# A minibinder at the surface of a bacterial peroxiredoxin

The target is a glutathione-dependent peroxiredoxin from Rhodobacterales, a member of a family of peroxide-reducing enzymes.

Target sequence, possibly one domain of the protein: MKPGTMIPQTPVQQLDAGEVRQINLAEFSKNKTVMLVSVPGAFTPTCNDDHVPAYIAQSQEILDKGVDDIVILSASDFFVTKAWSDHFQPPAGVQFMADGSQQFAAAAGQQLDLSEIGLGMRAQRYAAVLRDGKVEKIFIEPDATVVTGSGASEMQAHL

Starting minibinder, 65 residues: QLTPEQLAIAREVVRRFDRAGGRARSASFSFDEQLRELPRPLARFARRILYAVERDPRLRELLRQ

Modelled complex:
């Protein structure tokens, strides 16, 4: 993924109200501005304690700047991702989605292999502003264990 | 404050919220195709109402009239 490109049309999943939804994020993003936040996995320290809480805390500000939805994309499966979403009790404008099959991360060139430490294949940490499914701005963390340019405050500067 | 068009949309949003069992996220998915057909300012207004009515029982009651 890089500025000026369309996001992959590969499916991601959301477990909501007892149903698993198959979501094409490119279709979901049509006629919208979407803040897409990719994290290596649900409940991991940086994702859970820093990156995602900041987006939730700033969610109203981000939406007020013309973002229609904030999507937290987790490399965990949709059962784990649902439990993680419930952990935060997010406002409705913050939506958690699962890329447990790695189809989206692979198509985006954003896989992160953490198998040596026992986490398996995950996704890179990044944040992107999407307009009508096209990447307008993206920051990919050079070190997936820290939040710098992909943070909520830093990404708001591009709105 | 609200235009007649905005008020009509806000009331439709509450009806869809109720049909979705009081869950804004579920209502958002079922409504999203129709929202994409609206002018962007109006679509954004509708989404903001939908997310607000989940958190604000008085706003819900006011718009149910």
């Amino acid at each position: 993924m890089k500025p000026g490109t369309m996001i992959p049309q590969t499916p991601v999943q959301q477990l909501d109200a007892g149903e698993v939804r198959q979501i094409n994020l490119a279709e979901f993003s049509k006629n919208k501005t979407v803040m897409l936040v990719s994290v290596p996995g649900a409940f991991t320290p940086t994702c859970n304690d820093d990156h995602v809480p900041a987006y939730i805390a700033q969610s109203q500000e981000i939406l007020d700047k013309g973002v229609d939805d904030i999507v937290i994309l987790s490399a965990s499966d949709f059962f784990v991702t649902k439990a993680w979403s419930d952990h935060f009790q997010p406002p409705a404008g913050v939506q958690f989605m699962a890329d447990g099959s790695q189809q989206f991360a692979a198509a985006a060139g954003q896989q992160l292999d953490l198998s040596e430490i026992g986490l398996g294949m995950r996704a890179q940490r990044y944040a992107a502003v999407l307009r009508d499914g096209k990447v307008e701005k993206i920051f990919i963390e050079p070190d997936a264990t820290v939040v710098t340019g992909s943070g909520a405050s830093e990404m708001q500067a591009h709105l | 404050q609200l235009t007649p068009e905005q008020l009509a949309i806000a009331r439709e949003v509450v009806r869809r919220f109720d049909r979705a069992g009081g869950r804004a996220r579920s209502a958002s998915f079922s409504f999203d195709e129709q929202l994409r057909e609206l002018p962007r300012p109006l679509a954004r207004f509708a989404r903001r109402i939908l997310y607000a009515v989940e958190r604000d029982p008085r706003l819900r009651e006011l718009l149910r009239q």

The target's site includes strand residues such as D16, R21 and Q95, the helical residue F28, and loops at K30–K32, G66–D68 and P90–G93. The binder faces it with its second and third helices.

All structures and binding effects here are predictions drawn from modelled interfaces, and none is measured. Each design is compared with the reference, the best design so far, which at first is the starting sequence.

## R25H, S30D and E54D

With R25H and S30D in helix 2 and E54D in helix 3, predicted affinity rises. H25 retains arginine's hydrogen bond to the target's V94 backbone, adds one to that of P91, and rests against P90, A92 and Q95. D30 forms a salt bridge with target R21, where serine had no steady partner, and D54 sits more closely against target A92. Any of these could contribute, and all three changes enter the reference.

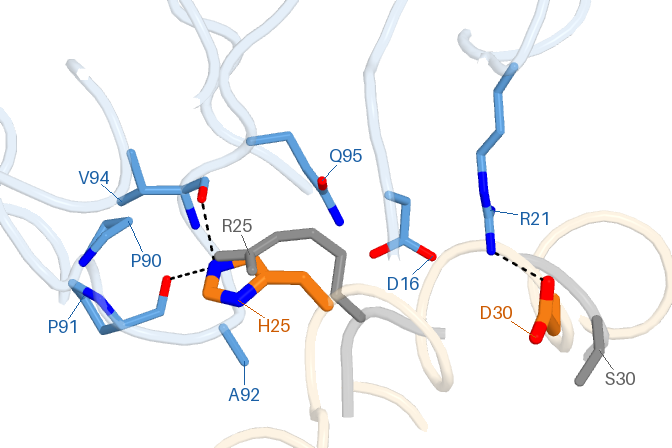
R25H and S30D near target R21, P91, V94 and Q95, with old side chains in gray, new ones in orange and target residues in blue. Only one of the repeated predictions is pictured each time, with dashes for its possible hydrogen bonds; only those that persist from model to model count as bonds in the text.

## H25W

Changing H25 to tryptophan makes predicted affinity fall. Histidine nestles against the target's P90–Q95 segment, whereas the new design cannot be placed with confidence. The larger ring may be too bulky there, and H25 stays.

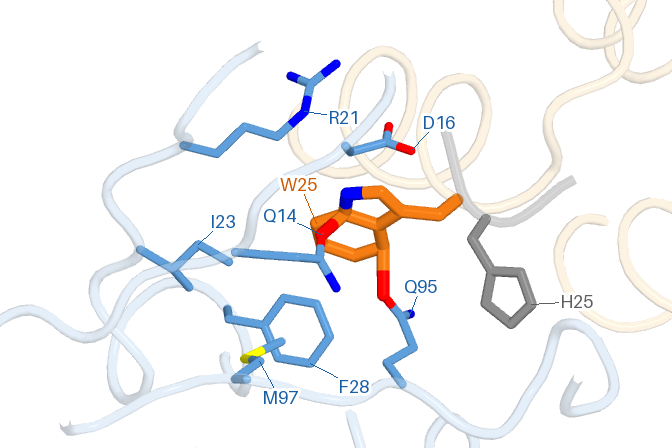
H25W, shown with target Q14, R21, F28 and Q95.

## R36Q

R36Q, late in helix 2, brings a rise in predicted affinity and is kept. Glutamine preserves the hydrogen bond to the target's E27 backbone and the contacts with K30 and N31, but no longer lies against K32. Removing a positive charge from beside these lysines plausibly eases repulsion. Binder H25 also shifts, leaving target P90–A92 for the G93 backbone.

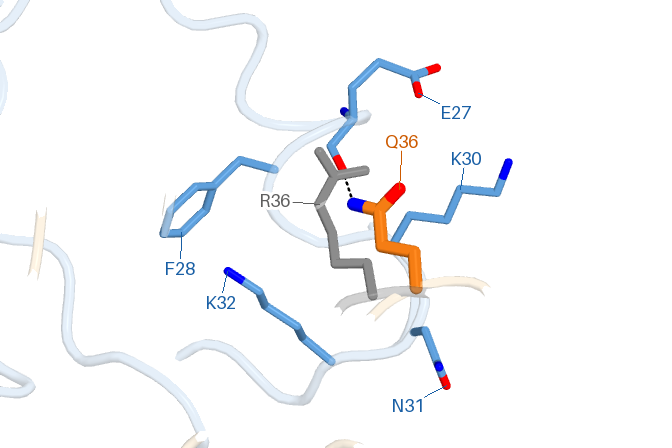
R36Q beside target E27, K30, N31 and K32.

## H25Q and R44N

When H25Q is paired with R44N in helix 3, predicted affinity falls sharply. In the reference, H25 engages target G93 and Q95, while R44 leans on target G66. No reliable arrangement emerges for the new complex, so contacts cannot show which change does the harm. Both are dropped.

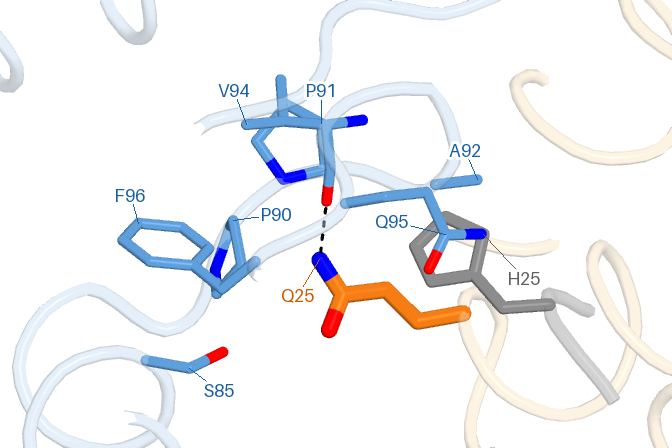
H25Q with target P90, P91, V94 and Q95.

## F29Y, L35P and R48N

The combination F29Y, L35P and R48N produces a large fall in predicted affinity and is discarded. Beforehand, F29 lies against target R21, I23 and F28, L35 grazes target N31, and R48 pairs with target D64. The new binding geometry is uncertain. Proline may disrupt helix 2, tyrosine's hydroxyl may suit the greasy patch poorly, and asparagine lacks the charge for a salt bridge.

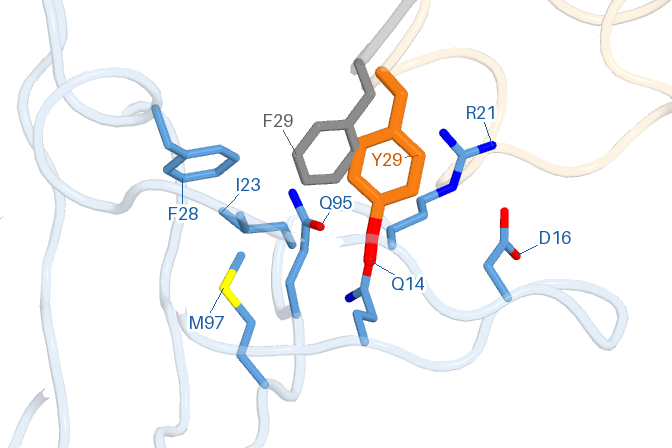
F29Y among target R21, I23, F28 and Q95.

## Y51R

With Y51R alone, in helix 3, predicted affinity falls. Tyrosine hydrogen-bonds to target D69 and covers A92 and G93, while arginine lies along L63 and A92 without that bond. Salt bridges from binder R40 and R48 to target D132 and D64 also disappear. These losses may explain the result in this setting, and the reference keeps Y51.

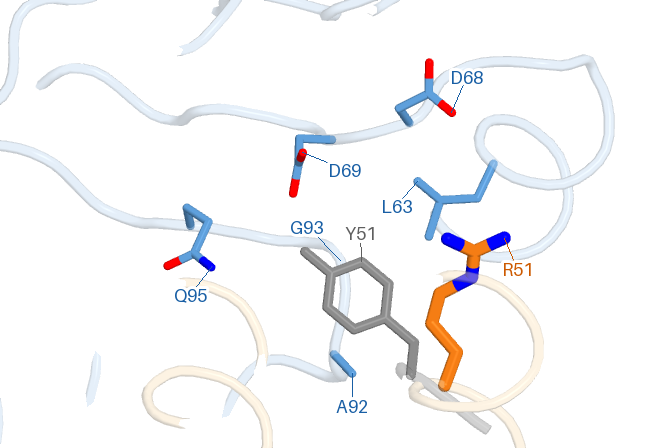
Y51R near target L63, D69, A92 and G93.

## E37M, R40M and D54E

E37M, R40M and D54E together cause a steep fall in predicted affinity. In the reference, E37 has no lasting target contact, R40 reaches target N31 and D132, and D54 meets target A92. Methionine cannot reproduce R40's polar interactions, but without a dependable model of the complex the cause remains open. None is retained.

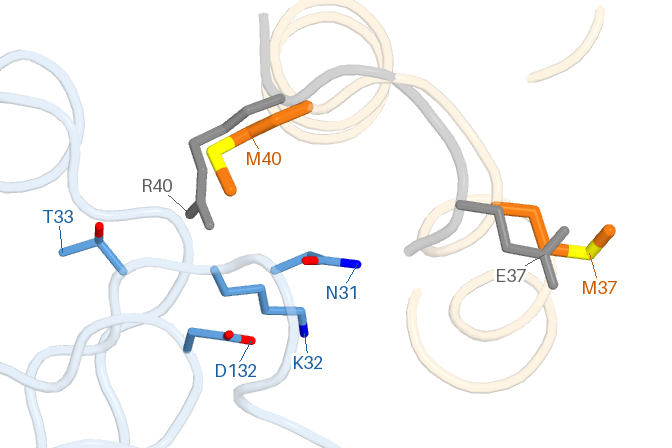
R40M and E37M with target N31, K32, T33 and D132.

## R23E, S26P and F29Y

On adding R23E, S26P and F29Y, predicted affinity falls far below that of the reference, which stands. R23, in the loop before helix 2, had formed a salt bridge with target D16, and S26 had hydrogen-bonded to the same acid. Glutamate could repel it, proline has no hydroxyl to offer, and tyrosine again alters the ring facing target F28. These remain inferences, since the binder's placement is unresolved.

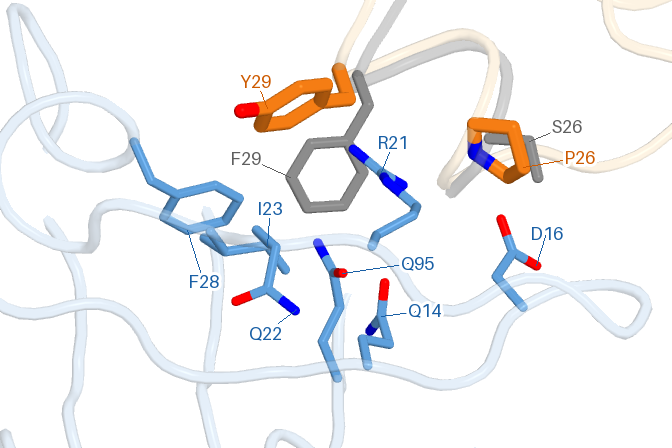
F29Y and S26P near target D16, R21, I23 and F28.

## H25N, F29L and Q36H

Predicted affinity, after the helix 2 changes H25N, F29L and Q36H, rises. Where histidine bonded to the backbone of target G93, N25 bonds to those of P91, G93 and V94, and its own backbone bonds to target Q95. A short amide that both donates and accepts hydrogen bonds seems well matched to this exposed main chain.

L29 keeps contact with target R21 and F28, exchanging I23 for Q95. H36 holds the target's E27 backbone, gains that of K30 and gives up the bond to N31. The salt bridge from binder D30 to target R21, which had lapsed, returns. All three changes carry forward, their separate shares unknown.

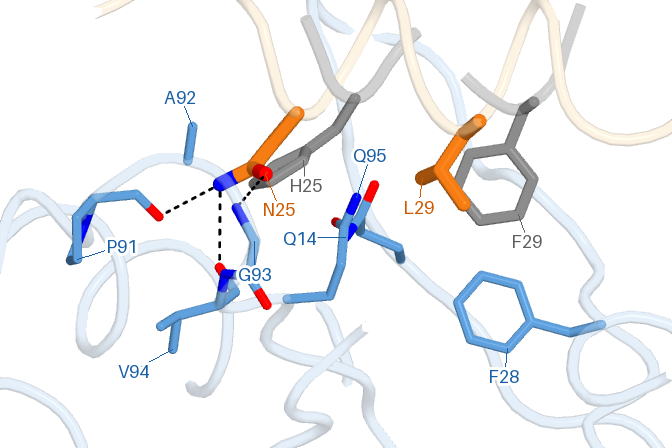
H25N and F29L with target F28, P91, G93, V94 and Q95.

## A24K, L29M and R55N

A24K, L29M and R55N lead to a marked fall in predicted affinity, and are set aside. A24 and R55 only brush target A92 and Q60, respectively, whereas L29 is seated against target R21, F28 and Q95. Lysine might crowd the target loop, or flexible methionine might fit less well, but the modelled complex is too uncertain to decide.

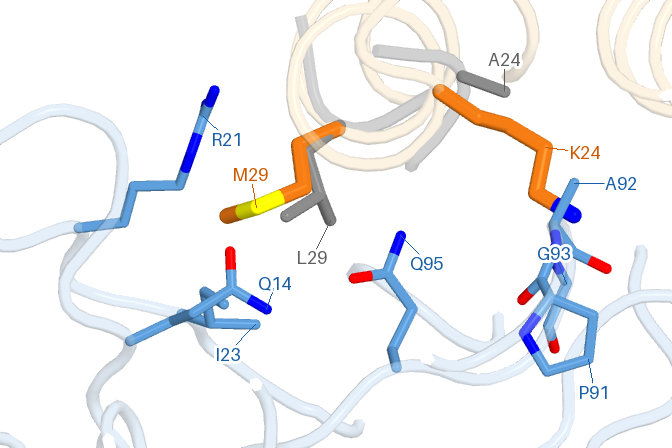
L29M and A24K, overlaid on the earlier design's pose, near target R21, I23, A92 and Q95.

## L7R, S28D and D30S

With L7R, S28D and D30S, predicted affinity falls steeply. Position 7, in helix 1, makes no steady target contact before or after. Position 28 trades a glancing approach to target D69 and Q95 for one to R21, and S30 loses the salt bridge to that arginine. Binder N25 also releases target P91, A92 and G93. New contacts from binder D54 and R55 apparently fail to compensate, and the reference is unchanged.

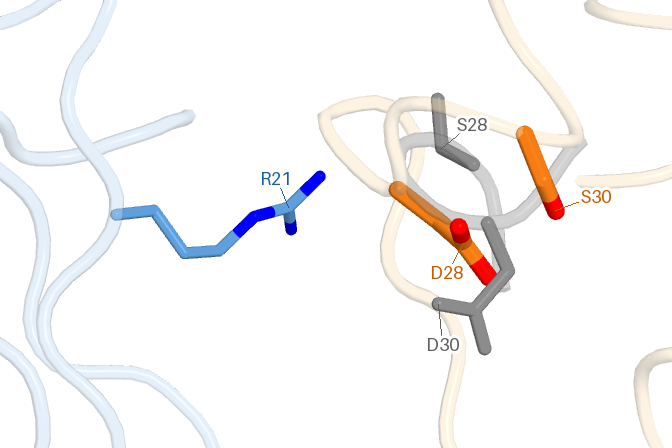
S28D and D30S beside target R21, with the old binder overlaid on the new pose.

## R40V and Y51R

Pairing R40V with Y51R in helix 3 makes predicted affinity rise, and both join the reference. V40 stays against target N31 but forfeits the salt bridge to D132. R51 keeps tyrosine's contacts with target L63, A92 and the D68 backbone, while losing D69 and G93. Elsewhere, binder R47 gains a salt bridge to target D68, and binder H36 engages target F28.

Y51R alone lowered predicted affinity earlier. Its effect may depend on the intervening changes, or R40V may outweigh a continuing cost.

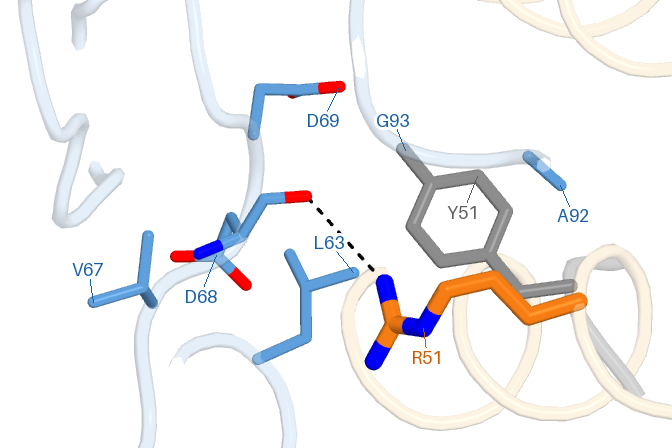
Y51R with target L63, D68, D69 and A92.

## N25H and S28Y

N25H with S28Y gives a large fall in predicted affinity, and neither is kept. Y28 reaches much farther than serine, bonding to the target's D68 backbone and lying against D69, A92 and G93. H25, however, lacks asparagine's hydrogen bonds to target G93 and Q95 and its contact with A92. The two rings may compete for room along the same loop.

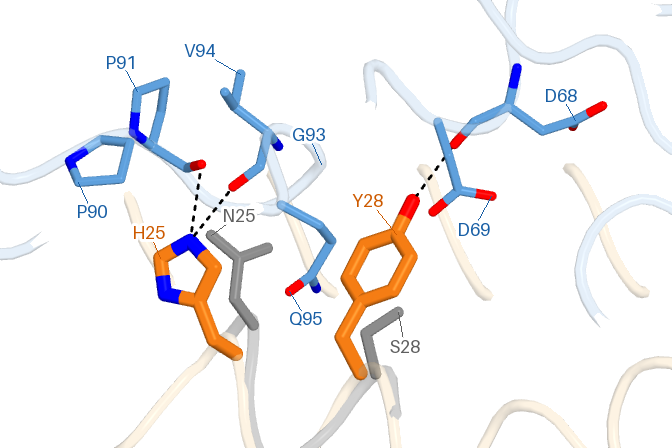
N25H and S28Y near target D68, D69, G93 and Q95.

## N25H, S28Y and V40R

When V40R accompanies N25H and S28Y, predicted affinity again falls sharply. H25 still lacks the bonds to target G93 and Q95, although Y28 now hydrogen-bonds to target D69 and R40 adds a bond to the target's N31 backbone. Binder D32 comes near the like charge of target D69, and binder H36 loses target F28. Restoring arginine does not rescue the pair, so the reference holds.

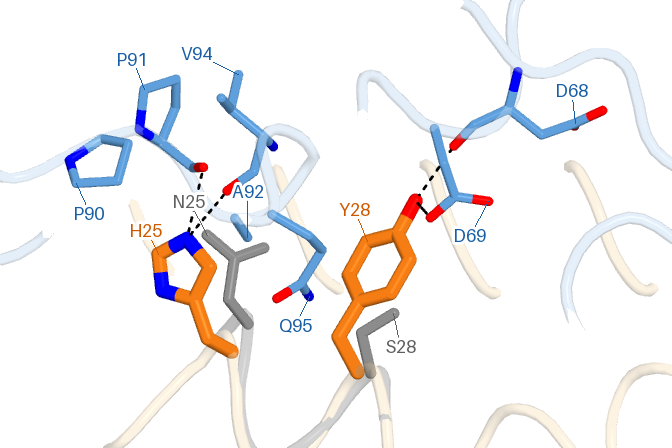
N25H and S28Y with target D68, D69, P91, A92 and V94.

## S26D and L29N

S26D and L29N, both in helix 2, send predicted affinity into a steep fall and are rejected. Serine's hydrogen bond to target D16 gives way to a close approach between negative charges. N29 hydrogen-bonds to target Q14 and Q95 but abandons leucine's packing against R21 and F28. Repulsion and lost nonpolar contact are both plausible causes.

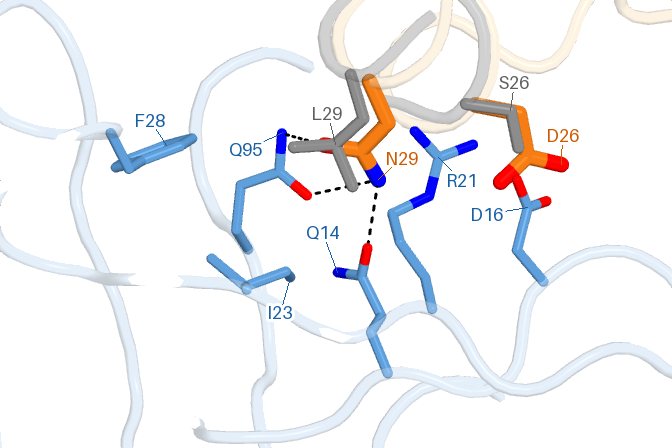
L29N and S26D among target Q14, D16, F28 and Q95.

## A27Q, S28Y and F31E

With A27Q, S28Y and F31E, predicted affinity falls heavily, leaving the reference in place. Neither A27 nor F31 has a steady target partner, and S28 only skims target D69 and Q95. The new design finds no trustworthy binding position, so contacts do not explain the result. Tyrosine may crowd the interface, or glutamate may unsettle the binder's own fold.

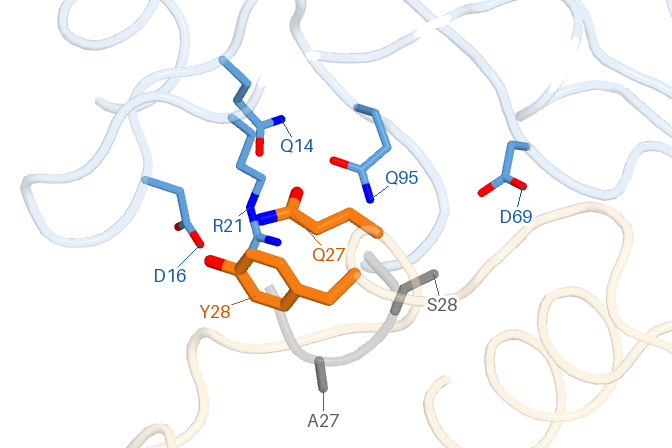
S28Y and A27Q, overlaid on the earlier design's pose, near target D16, R21, D69 and Q95.

## The resulting design

The best design is the one that adds R40V and Y51R. Relative to the start it carries R25N, F29L, S30D, R36H, R40V, Y51R and E54D. Its predicted affinity is far higher, and its interface is modelled with confidence.

Final sequence: QLTPEQLAIAREVVRRFDRAGGRANSASLDFDEQLHELPVPLARFARRILRAVDRDPRLRELLRQ

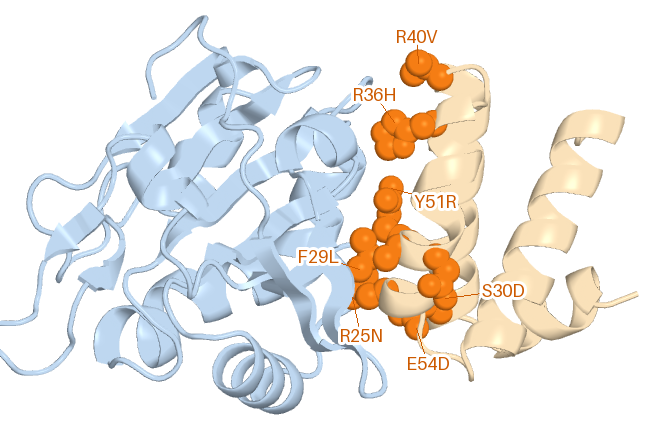
The whole final complex, with the target in pale blue, the binder in pale orange and side chains that differ from the start as orange spheres.

## What this target asks of a binder

Along helix 2, the predictions favor compact polar groups facing exposed target backbone: asparagine at position 25 for P91, G93 and V94, and histidine at 36 for E27, F28 and K30. Glutamine at 36 also outperforms arginine, the only gain traced to a single change. Between these positions, the favored design places a nonpolar leucine at 29 against target F28, a small hydrogen-bond donor at 26 beside target D16, and acids at 30 and 32 opposite target R21 and K32.

Along helix 3, the favored combination sets valine at 40 against target N31 and arginines at 44 and 47 beside target D68. A long side chain at 51 spans target L63 and A92, with arginine favored only alongside other changes, and aspartate at 54 meets target A92.

The predictions argue against tryptophan at binder position 25. Less directly, because these changes come in groups, they discourage an acid at 23 or 26, tyrosine at 28, tyrosine or asparagine at 29, loss of the acid at 30, and proline within helix 2. Added contacts are no guarantee of higher predicted affinity, particularly when they come at the expense of N25's hold on the target backbone.